The target is a CheC-like domain protein from Cytobacillus: MADSYSINNRHHLPKFIDMLKEVANIGAGNAATALSSLLDKKVNMRVPSVHIYTYQEVVEANGNDENVTVGGLSQVSGSLSSQLLLLMSYQNVERWIANLLQSQNEMFSSLYDHMEQSALAELMNMLTGAYASALGDFFEEPLFCSLPAISIDMSAALISDACITQSYDYDELLVIQTSMEIVEESKEELCHLLIFLDNHSLSEILKKCDG

The starting binder is a 94-residue minibinder: SEDEKAIKKAEKVLNVFKDQGADSIRMYEKTKKAGEDPEIYVHPLKGVIARALGNPAIQEGIKLYEEKGLGEDFIKQLEALLKEVQDTIDEYES

Structure prediction before any mutation:
Amino acid sequence: MADSYSINNRHHLPKFIDMLKEVANIGAGNAATALSSLLDKKVNMRVPSVHIYTYQEVVEANGNDENVTVGGLSQVSGSLSSQLLLLMSYQNVERWIANLLQSQNEMFSSLYDHMEQSALAELMNMLTGAYASALGDFFEEPLFCSLPAISIDMSAALISDACITQSYDYDELLVIQTSMEIVEESKEELCHLLIFLDNHSLSEILKKCDG
Amino acid sequence: SEDEKAIKKAEKVLNVFKDQGADSIRMYEKTKKAGEDPEIYVHPLKGVIARALGNPAIQEGIKLYEEKGLGEDFIKQLEALLKEVQDTIDEYES
Repeated sequence: MADSYSINNRHHLPKFIDMLKEVANIGAGNAATALSSLLDKKVNMRVPSVHIYTYQEVVEANGNDENVTVGGLSQVSGSLSSQLLLLMSYQNVERWIANLLQSQNEMFSSLYDHMEQSALAELMNMLTGAYASALGDFFEEPLFCSLPAISIDMSAALISDACITQSYDYDELLVIQTSMEIVEESKEELCHLLIFLDNHSLSEILKKCDG
Repeated sequence: SEDEKAIKKAEKVLNVFKDQGADSIRMYEKTKKAGEDPEIYVHPLKGVIARALGNPAIQEGIKLYEEKGLGEDFIKQLEALLKEVQDTIDEYES
């Protein structure tokens, strides 16, 4: 925590960070609306936060090393380079998403061996696409989102792998964080979204803010 | 040197996968000791192997060993991780 704040003071642009929060809020709202329609449940989003973190700080703030999680990792390309990581606990996928996977329980027993993840990939693509669209509108440039790579692991592992894949040569990431919840149940977190911007994209963003 | 920097990067990344493997094995064993089916933790175990072998920094470390004989300790540690994780998978599937 202390080390990230020291680095953040050097690159602090509060107005731009507030604009990124606004863009993330639009994307999260669109994603929550889509998920609410699909589940026929009221889905609320929490207010997004934006941080400049080391890889270790991302994992500490967002990860769990005991609970199995389903992750969808998408690449965003264009004028910016970023990754979108959508996390949903294994239990939440079973409880809320299972009918979309066209299996009550049998699909999960074969997830790592089969291509039967396509329905989950379509769901995650829709949600990550909402964020990519909001980012593209904000930067007024087309951004392209890959099909998500689906994996099942502890959320700490999924987060660290996304961070390592994105940039193994630098210490800092700009991270946009948000979560969504189903209102009427336990207000339990339904899913968690992380958006990573690499050093190059962060530098380009900061140059635009200075100009 | 550039080769030494690449080996150090591969070692740093390997330590992340070693931690992931240890966590997965711990949860597998904890679940099994509690008398429950640890099948859900086989997913992370297989994931560690797949992600480690697919990682660009690990692949570069392997390439440097194969082409130049560099990073023998890195390779030994990688092989030890893969064996430990695979042995756990094999135990479940036997």

The binder initially meets the target with two helices. The first runs past the target's Tyr168, Ile164 and Asp161 toward Glu66, while the second lies against the target's Val68, Tyr112, Ile152, Asp153 and Met154. All structures here are models, so every effect on binding is a prediction rather than a measurement. Each variant is compared with the parent sequence, the best design up to that point.

Q: If the edit glutamate 11 to methionine went into the binder, would the complex be more or less stable?

A: About equally stable, the prediction says. Neither side chain keeps a steady contact with the target from this spot on the first helix. Binder His43 loses its packing against target Tyr112 at no evident cost, and the parent sequence stays.

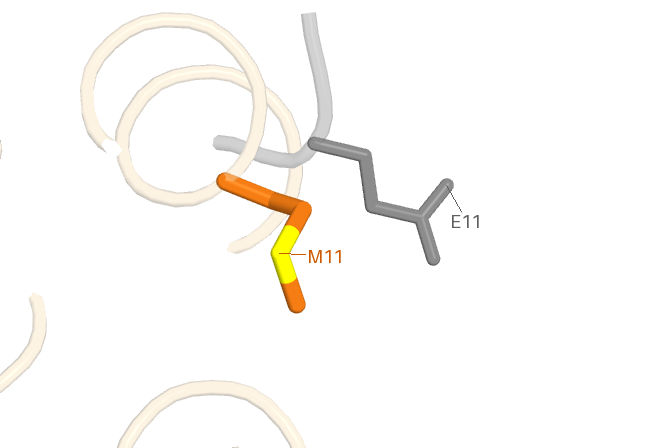
Glutamate 11 to methionine, with the old side chain gray and the new one orange; target residues, blue in these close-ups, are too distant to appear. Each close-up shows one of several predicted models, with close polar atoms joined by dashes; the description keeps to bonds found in a majority of the models.

Q: How does changing lysine 46 to glutamine alter the binder's interaction with the target?

A: It leaves the predicted interaction essentially unaltered. Lys46, on the second helix, has no lasting target contact, and neither does glutamine. Its charge appears dispensable, and the edit is not kept.

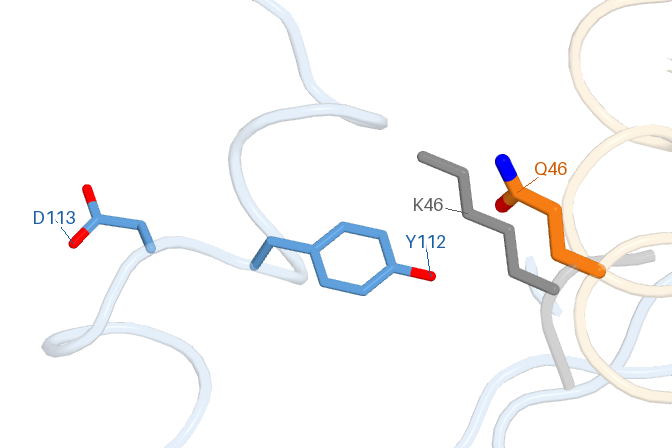
Lysine 46 to glutamine, near target Tyr112 and Asp113.

Q: Should arginine 51 to glutamate be avoided?

A: Yes, predicted binding drops sharply. From the second helix, Arg51 forms salt bridges with target Asp153 and Asp161. With glutamate, the model cannot place the binder reliably at all. The likely cause is that a negative charge now faces those aspartates, turning attraction into repulsion. Arginine stays.

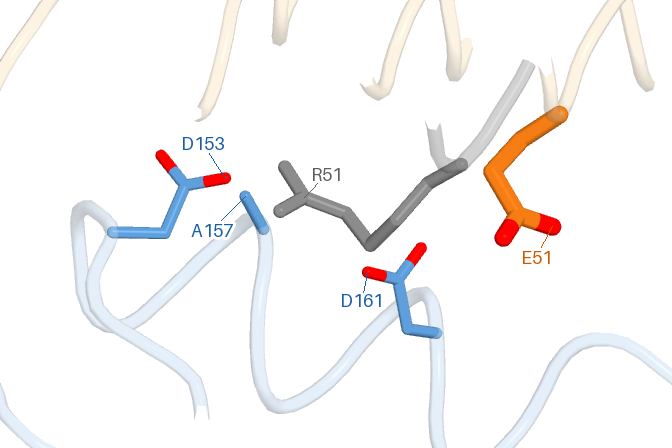
Arginine 51 to glutamate, with target Asp153, Ala157 and Asp161.

Q: Would you expect lysine 9 to glutamate to loosen the binder's hold?

A: No, the modeled hold is about the same. Lys9, on the first helix, packs against target Tyr168, hydrogen-bonds to its backbone and forms a salt bridge with target Asp169. Glutamate only grazes Tyr168. Those lost interactions apparently contribute little, but the edit brings no gain and is set aside.

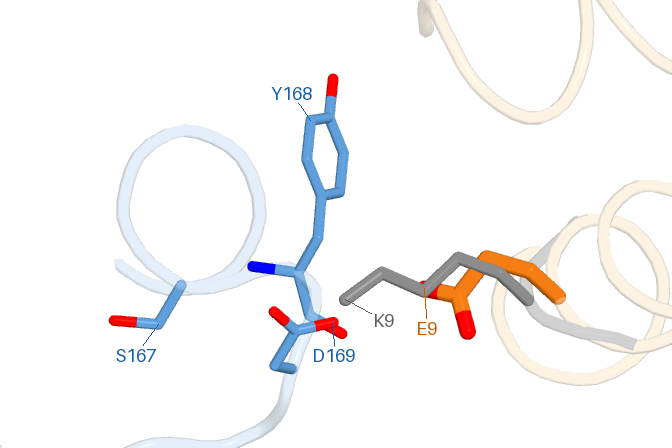
Lysine 9 to glutamate, with target Ser167, Tyr168 and Asp169.

Q: Judge the histidine 43 to leucine variant: does binding drop?

A: No, it is predicted to climb. His43, on the second helix, rests against target Tyr112 and Ile152, whereas leucine rests against Tyr90 and Ile152. A nonpolar side chain plausibly suits these hydrophobic neighbors better.

Binder Pro44 also gains contact with target Val68. Target Asp65 loses its salt bridge to binder Arg26, but also its unfavorable closeness to binder Asp23. This variant becomes the parent sequence.

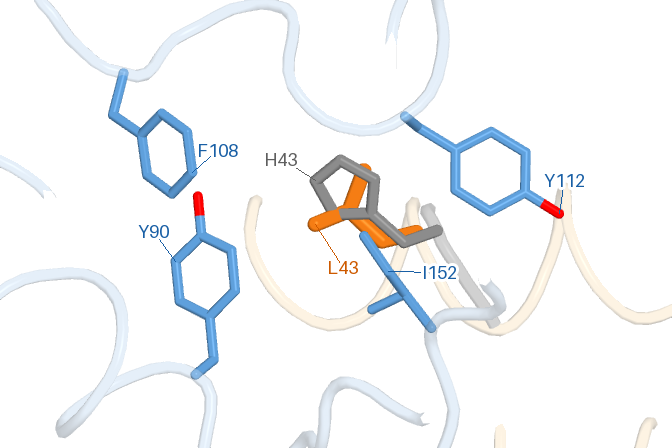
Histidine 43 to leucine, among target Tyr90, Phe108, Tyr112 and Ile152.

Q: With proline 44 changed to phenylalanine, would the complex be more or less stable?

A: Much more stable, according to the model. Pro44 touches target Val68 and Asp153, and phenylalanine extends that packing to Ile152 and Met154. The large ring probably fills space that proline leaves open, and removing a proline may also help the second helix.

The binder shifts its pose. Its Lys9 gains contacts with target Thr165 and Asp169, and its Phe17 with Asp161. Meanwhile, binder Gln20 stops packing on target Ala157, and binder Arg26 and Met27 let go of target Glu66. The edit is carried forward alongside Leu43.

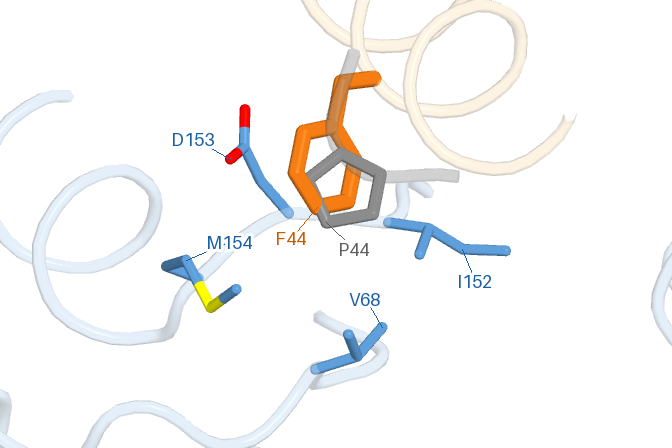
Proline 44 to phenylalanine, with target Val68, Ile152, Asp153 and Met154.

Q: How does glutamate 39 to valine affect the interaction?

A: The predicted interaction is diminished. Glu39, on the second helix, has no steady target contact. Valine reaches target Phe108, but binder Val13 comes away from target Tyr168. That loss, or valine's poor fit to helices, may outweigh the new packing. The parent sequence keeps glutamate.

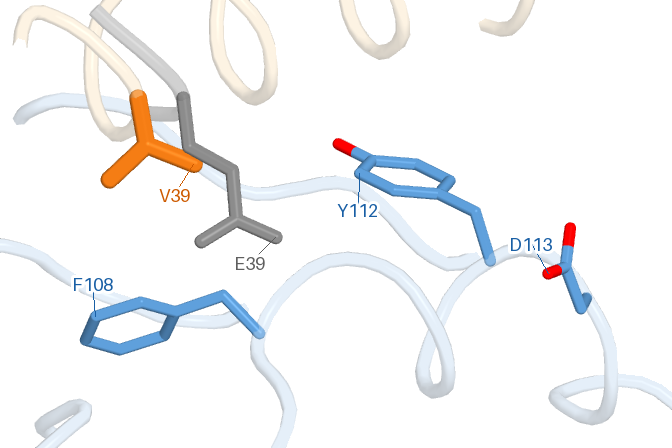
Glutamate 39 to valine, with target Phe108, Tyr112 and Asp113.

Q: Should arginine 51 to lysine be avoided?

A: No, it boosts predicted binding. In the parent sequence, Arg51 bridges target Asp153 and Asp161, hydrogen-bonds to Ser151 and packs against Ser151, Leu158 and Asp161. Lysine keeps the salt bridges and the Asp161 packing while giving up the rest.

The pose moves again. Binder Lys12 now pairs with target Asp171, binder Val16 meets target Tyr55, and binder Phe17 trades target Asp161 for Ile164. Binder Lys9 and Asn55 both release target Thr165. Together with the glutamate result, this suggests that position 51 needs a positive charge, with the slimmer lysine perhaps letting the first helix settle better. Lys51 joins the parent sequence.

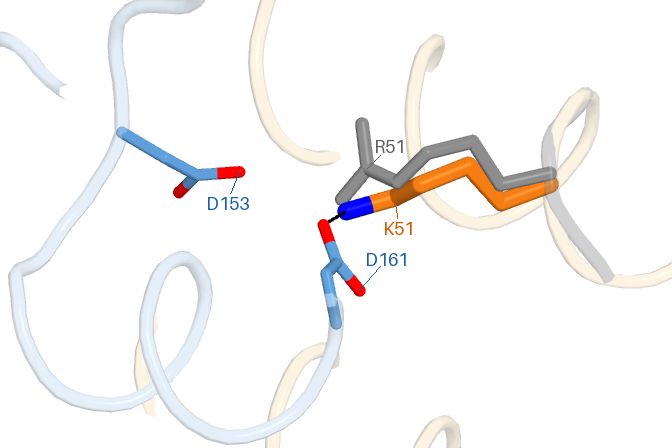
Arginine 51 to lysine, with target Asp153 and Asp161 and the old binder laid onto the new pose.

Q: Would you expect valine 13 to isoleucine to loosen the hold?

A: Yes, in the model it loosens greatly. Val13, on the first helix, packs against target Ile164 and Tyr168, but isoleucine retains only Ile164. The salt bridge from binder Lys12 to target Asp171 also disappears, as does binder Tyr41's contact with target Val68. The fit here may be too snug for even one extra carbon, so valine stays.

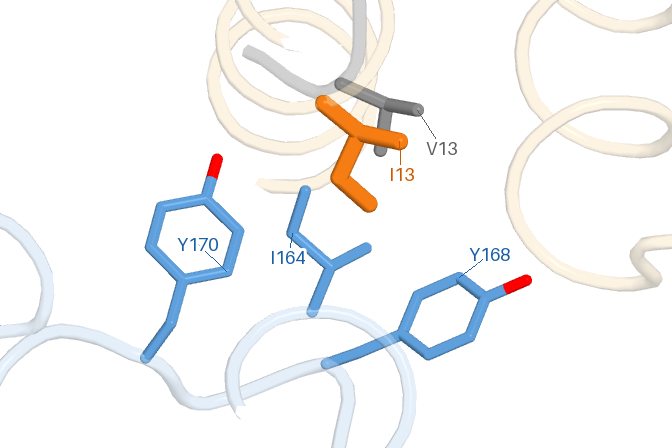
Valine 13 to isoleucine, with target Ile164, Tyr168 and Tyr170.

Q: Judge the aspartate 19 to leucine variant: does binding drop?

A: No, predicted binding holds steady. Both side chains merely brush target Tyr55 from the first helix, so leucine seems to find little to bury itself against. Binder Ile40 picks up contact with target Phe108 without apparent benefit, and the edit is left out.

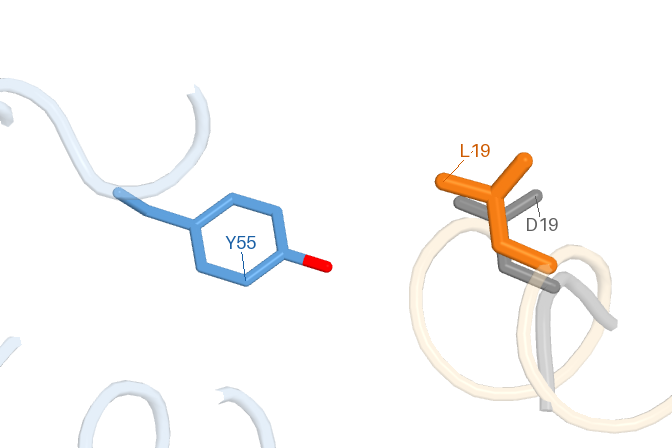
Aspartate 19 to leucine, beside target Tyr55.

Q: If the edit arginine 26 to lysine went in, would the complex be more or less stable?

A: Far less stable, as modeled. In the current parent sequence, Arg26 on the first helix again forms a salt bridge with target Glu66. Lysine makes no steady contact, perhaps because it lacks arginine's reach and broad hydrogen-bonding tip.

The pose shifts, separating binder Lys12, Val16 and Phe17 from target Asp171, Tyr55 and Ile164, respectively. New contacts from binder Lys9, Phe17 and Lys46 to target Thr165, Asp161 and Tyr112 evidently do not compensate. Arginine is retained.

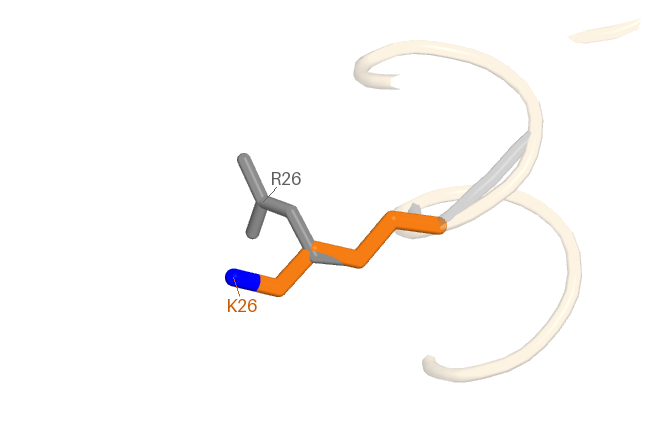
Arginine 26 to lysine, with the old binder laid onto the new pose and no target residue near enough to draw.

Q: How does leucine 43 to tryptophan alter the interaction?

A: The computed interaction is largely unaltered. Leu43 now lies against target Tyr112, while tryptophan lies against Phe108 instead. Binder Ile40 also meets Phe108, and binder Gln20 loses its hydrogen bond to the backbone of target Ala157. Exchanging one aromatic partner for another looks like an even trade, so leucine remains.

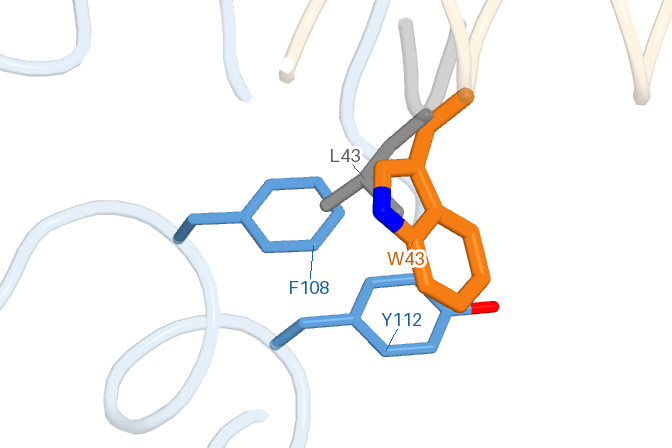
Leucine 43 to tryptophan, with target Phe108 and Tyr112.

Q: Should aspartate 19 to tryptophan be avoided?

A: Not necessarily; it is predicted to be neutral. Where aspartate skims target Tyr55, tryptophan packs against Val59 and Ala156, although binder Asp23 loses touch with target Met154. With leucine also neutral, position 19 appears tolerant, offering little reward for hydrophobic bulk. The parent sequence is unchanged.

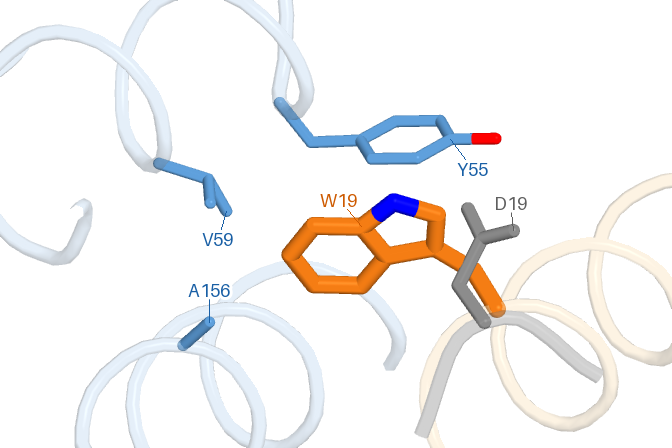
Aspartate 19 to tryptophan, with target Tyr55, Val59 and Ala156.

Q: Would you expect lysine 12 to leucine to loosen the hold?

A: No, the predicted hold hardly changes. Lys12, on the first helix, packs against target Tyr168 and pairs with Asp171, and leucine maintains neither contact. This suggests that losing the same salt bridge does not alone explain the setbacks at positions 13 and 26. The edit is not adopted.

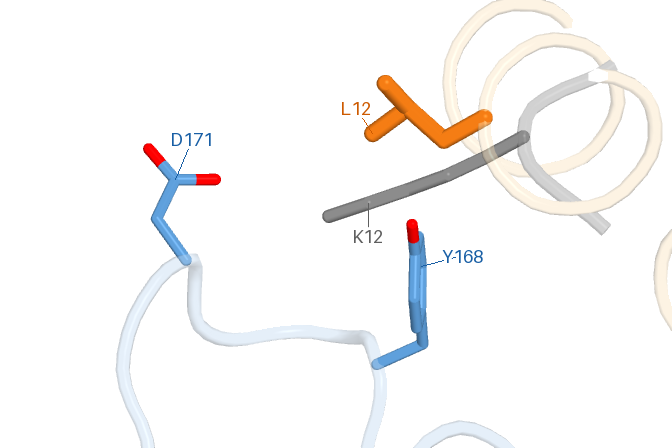
Lysine 12 to leucine, with target Tyr168 and Asp171.

Q: Judge the aspartate 23 to asparagine variant: does binding drop?

A: No, it holds steady in the prediction. Asp23, on the first helix, packs against target Met154, while the uncharged asparagine leans on Asp65. Binder Arg26 gains a salt bridge to Asp65 as binder Lys12 loses its own to target Asp171. These changes seem to balance, and the parent sequence stands.

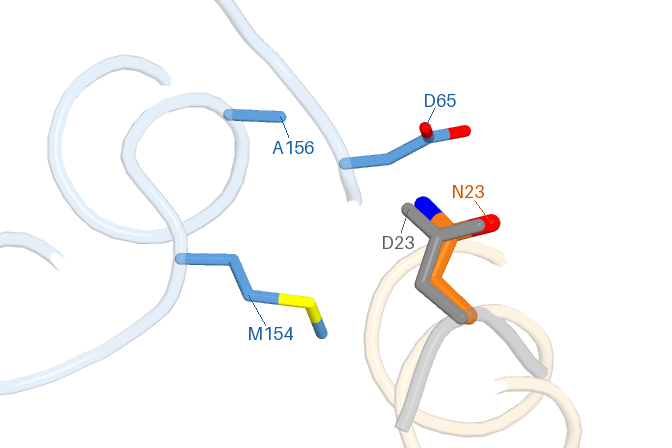
Aspartate 23 to asparagine, with target Asp65, Met154 and Ala156.

The best design combines histidine 43 to leucine, proline 44 to phenylalanine and arginine 51 to lysine. It is predicted to bind far better than the starting binder, with a confidently modeled interface.

Its sequence is: SEDEKAIKKAEKVLNVFKDQGADSIRMYEKTKKAGEDPEIYVLFLKGVIAKALGNPAIQEGIKLYEEKGLGEDFIKQLEALLKEVQDTIDEYES

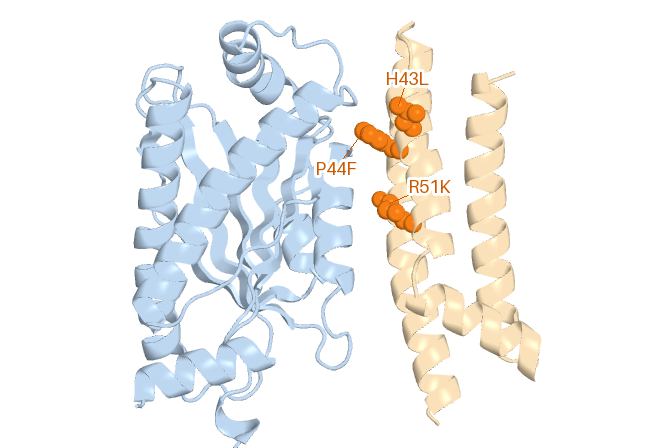
The final complex, with the target pale blue, the binder pale orange and the side chains that differ from the start as orange spheres.

On the binder's second helix, the predictions favor phenylalanine at 44, against the target's Val68 and Ile152 to Met154, with leucine or tryptophan beside it at 43. They favor a positive charge at 51, preferably lysine, facing target Asp153 and Asp161.

On the first helix, they favor compact valine at 13, against target Ile164 and Tyr168, and arginine at 26, reaching target Glu66. Binder Val16, Phe17, Gln20, Met27, Lys30, Ile40 and Tyr41 also line the interface, though no edit tests them.

Positions 9, 11, 12, 19, 23 and 46 tolerate the edits tried. The predictions argue against glutamate at 51, isoleucine at 13, lysine at 26 and, less strongly, valine at 39.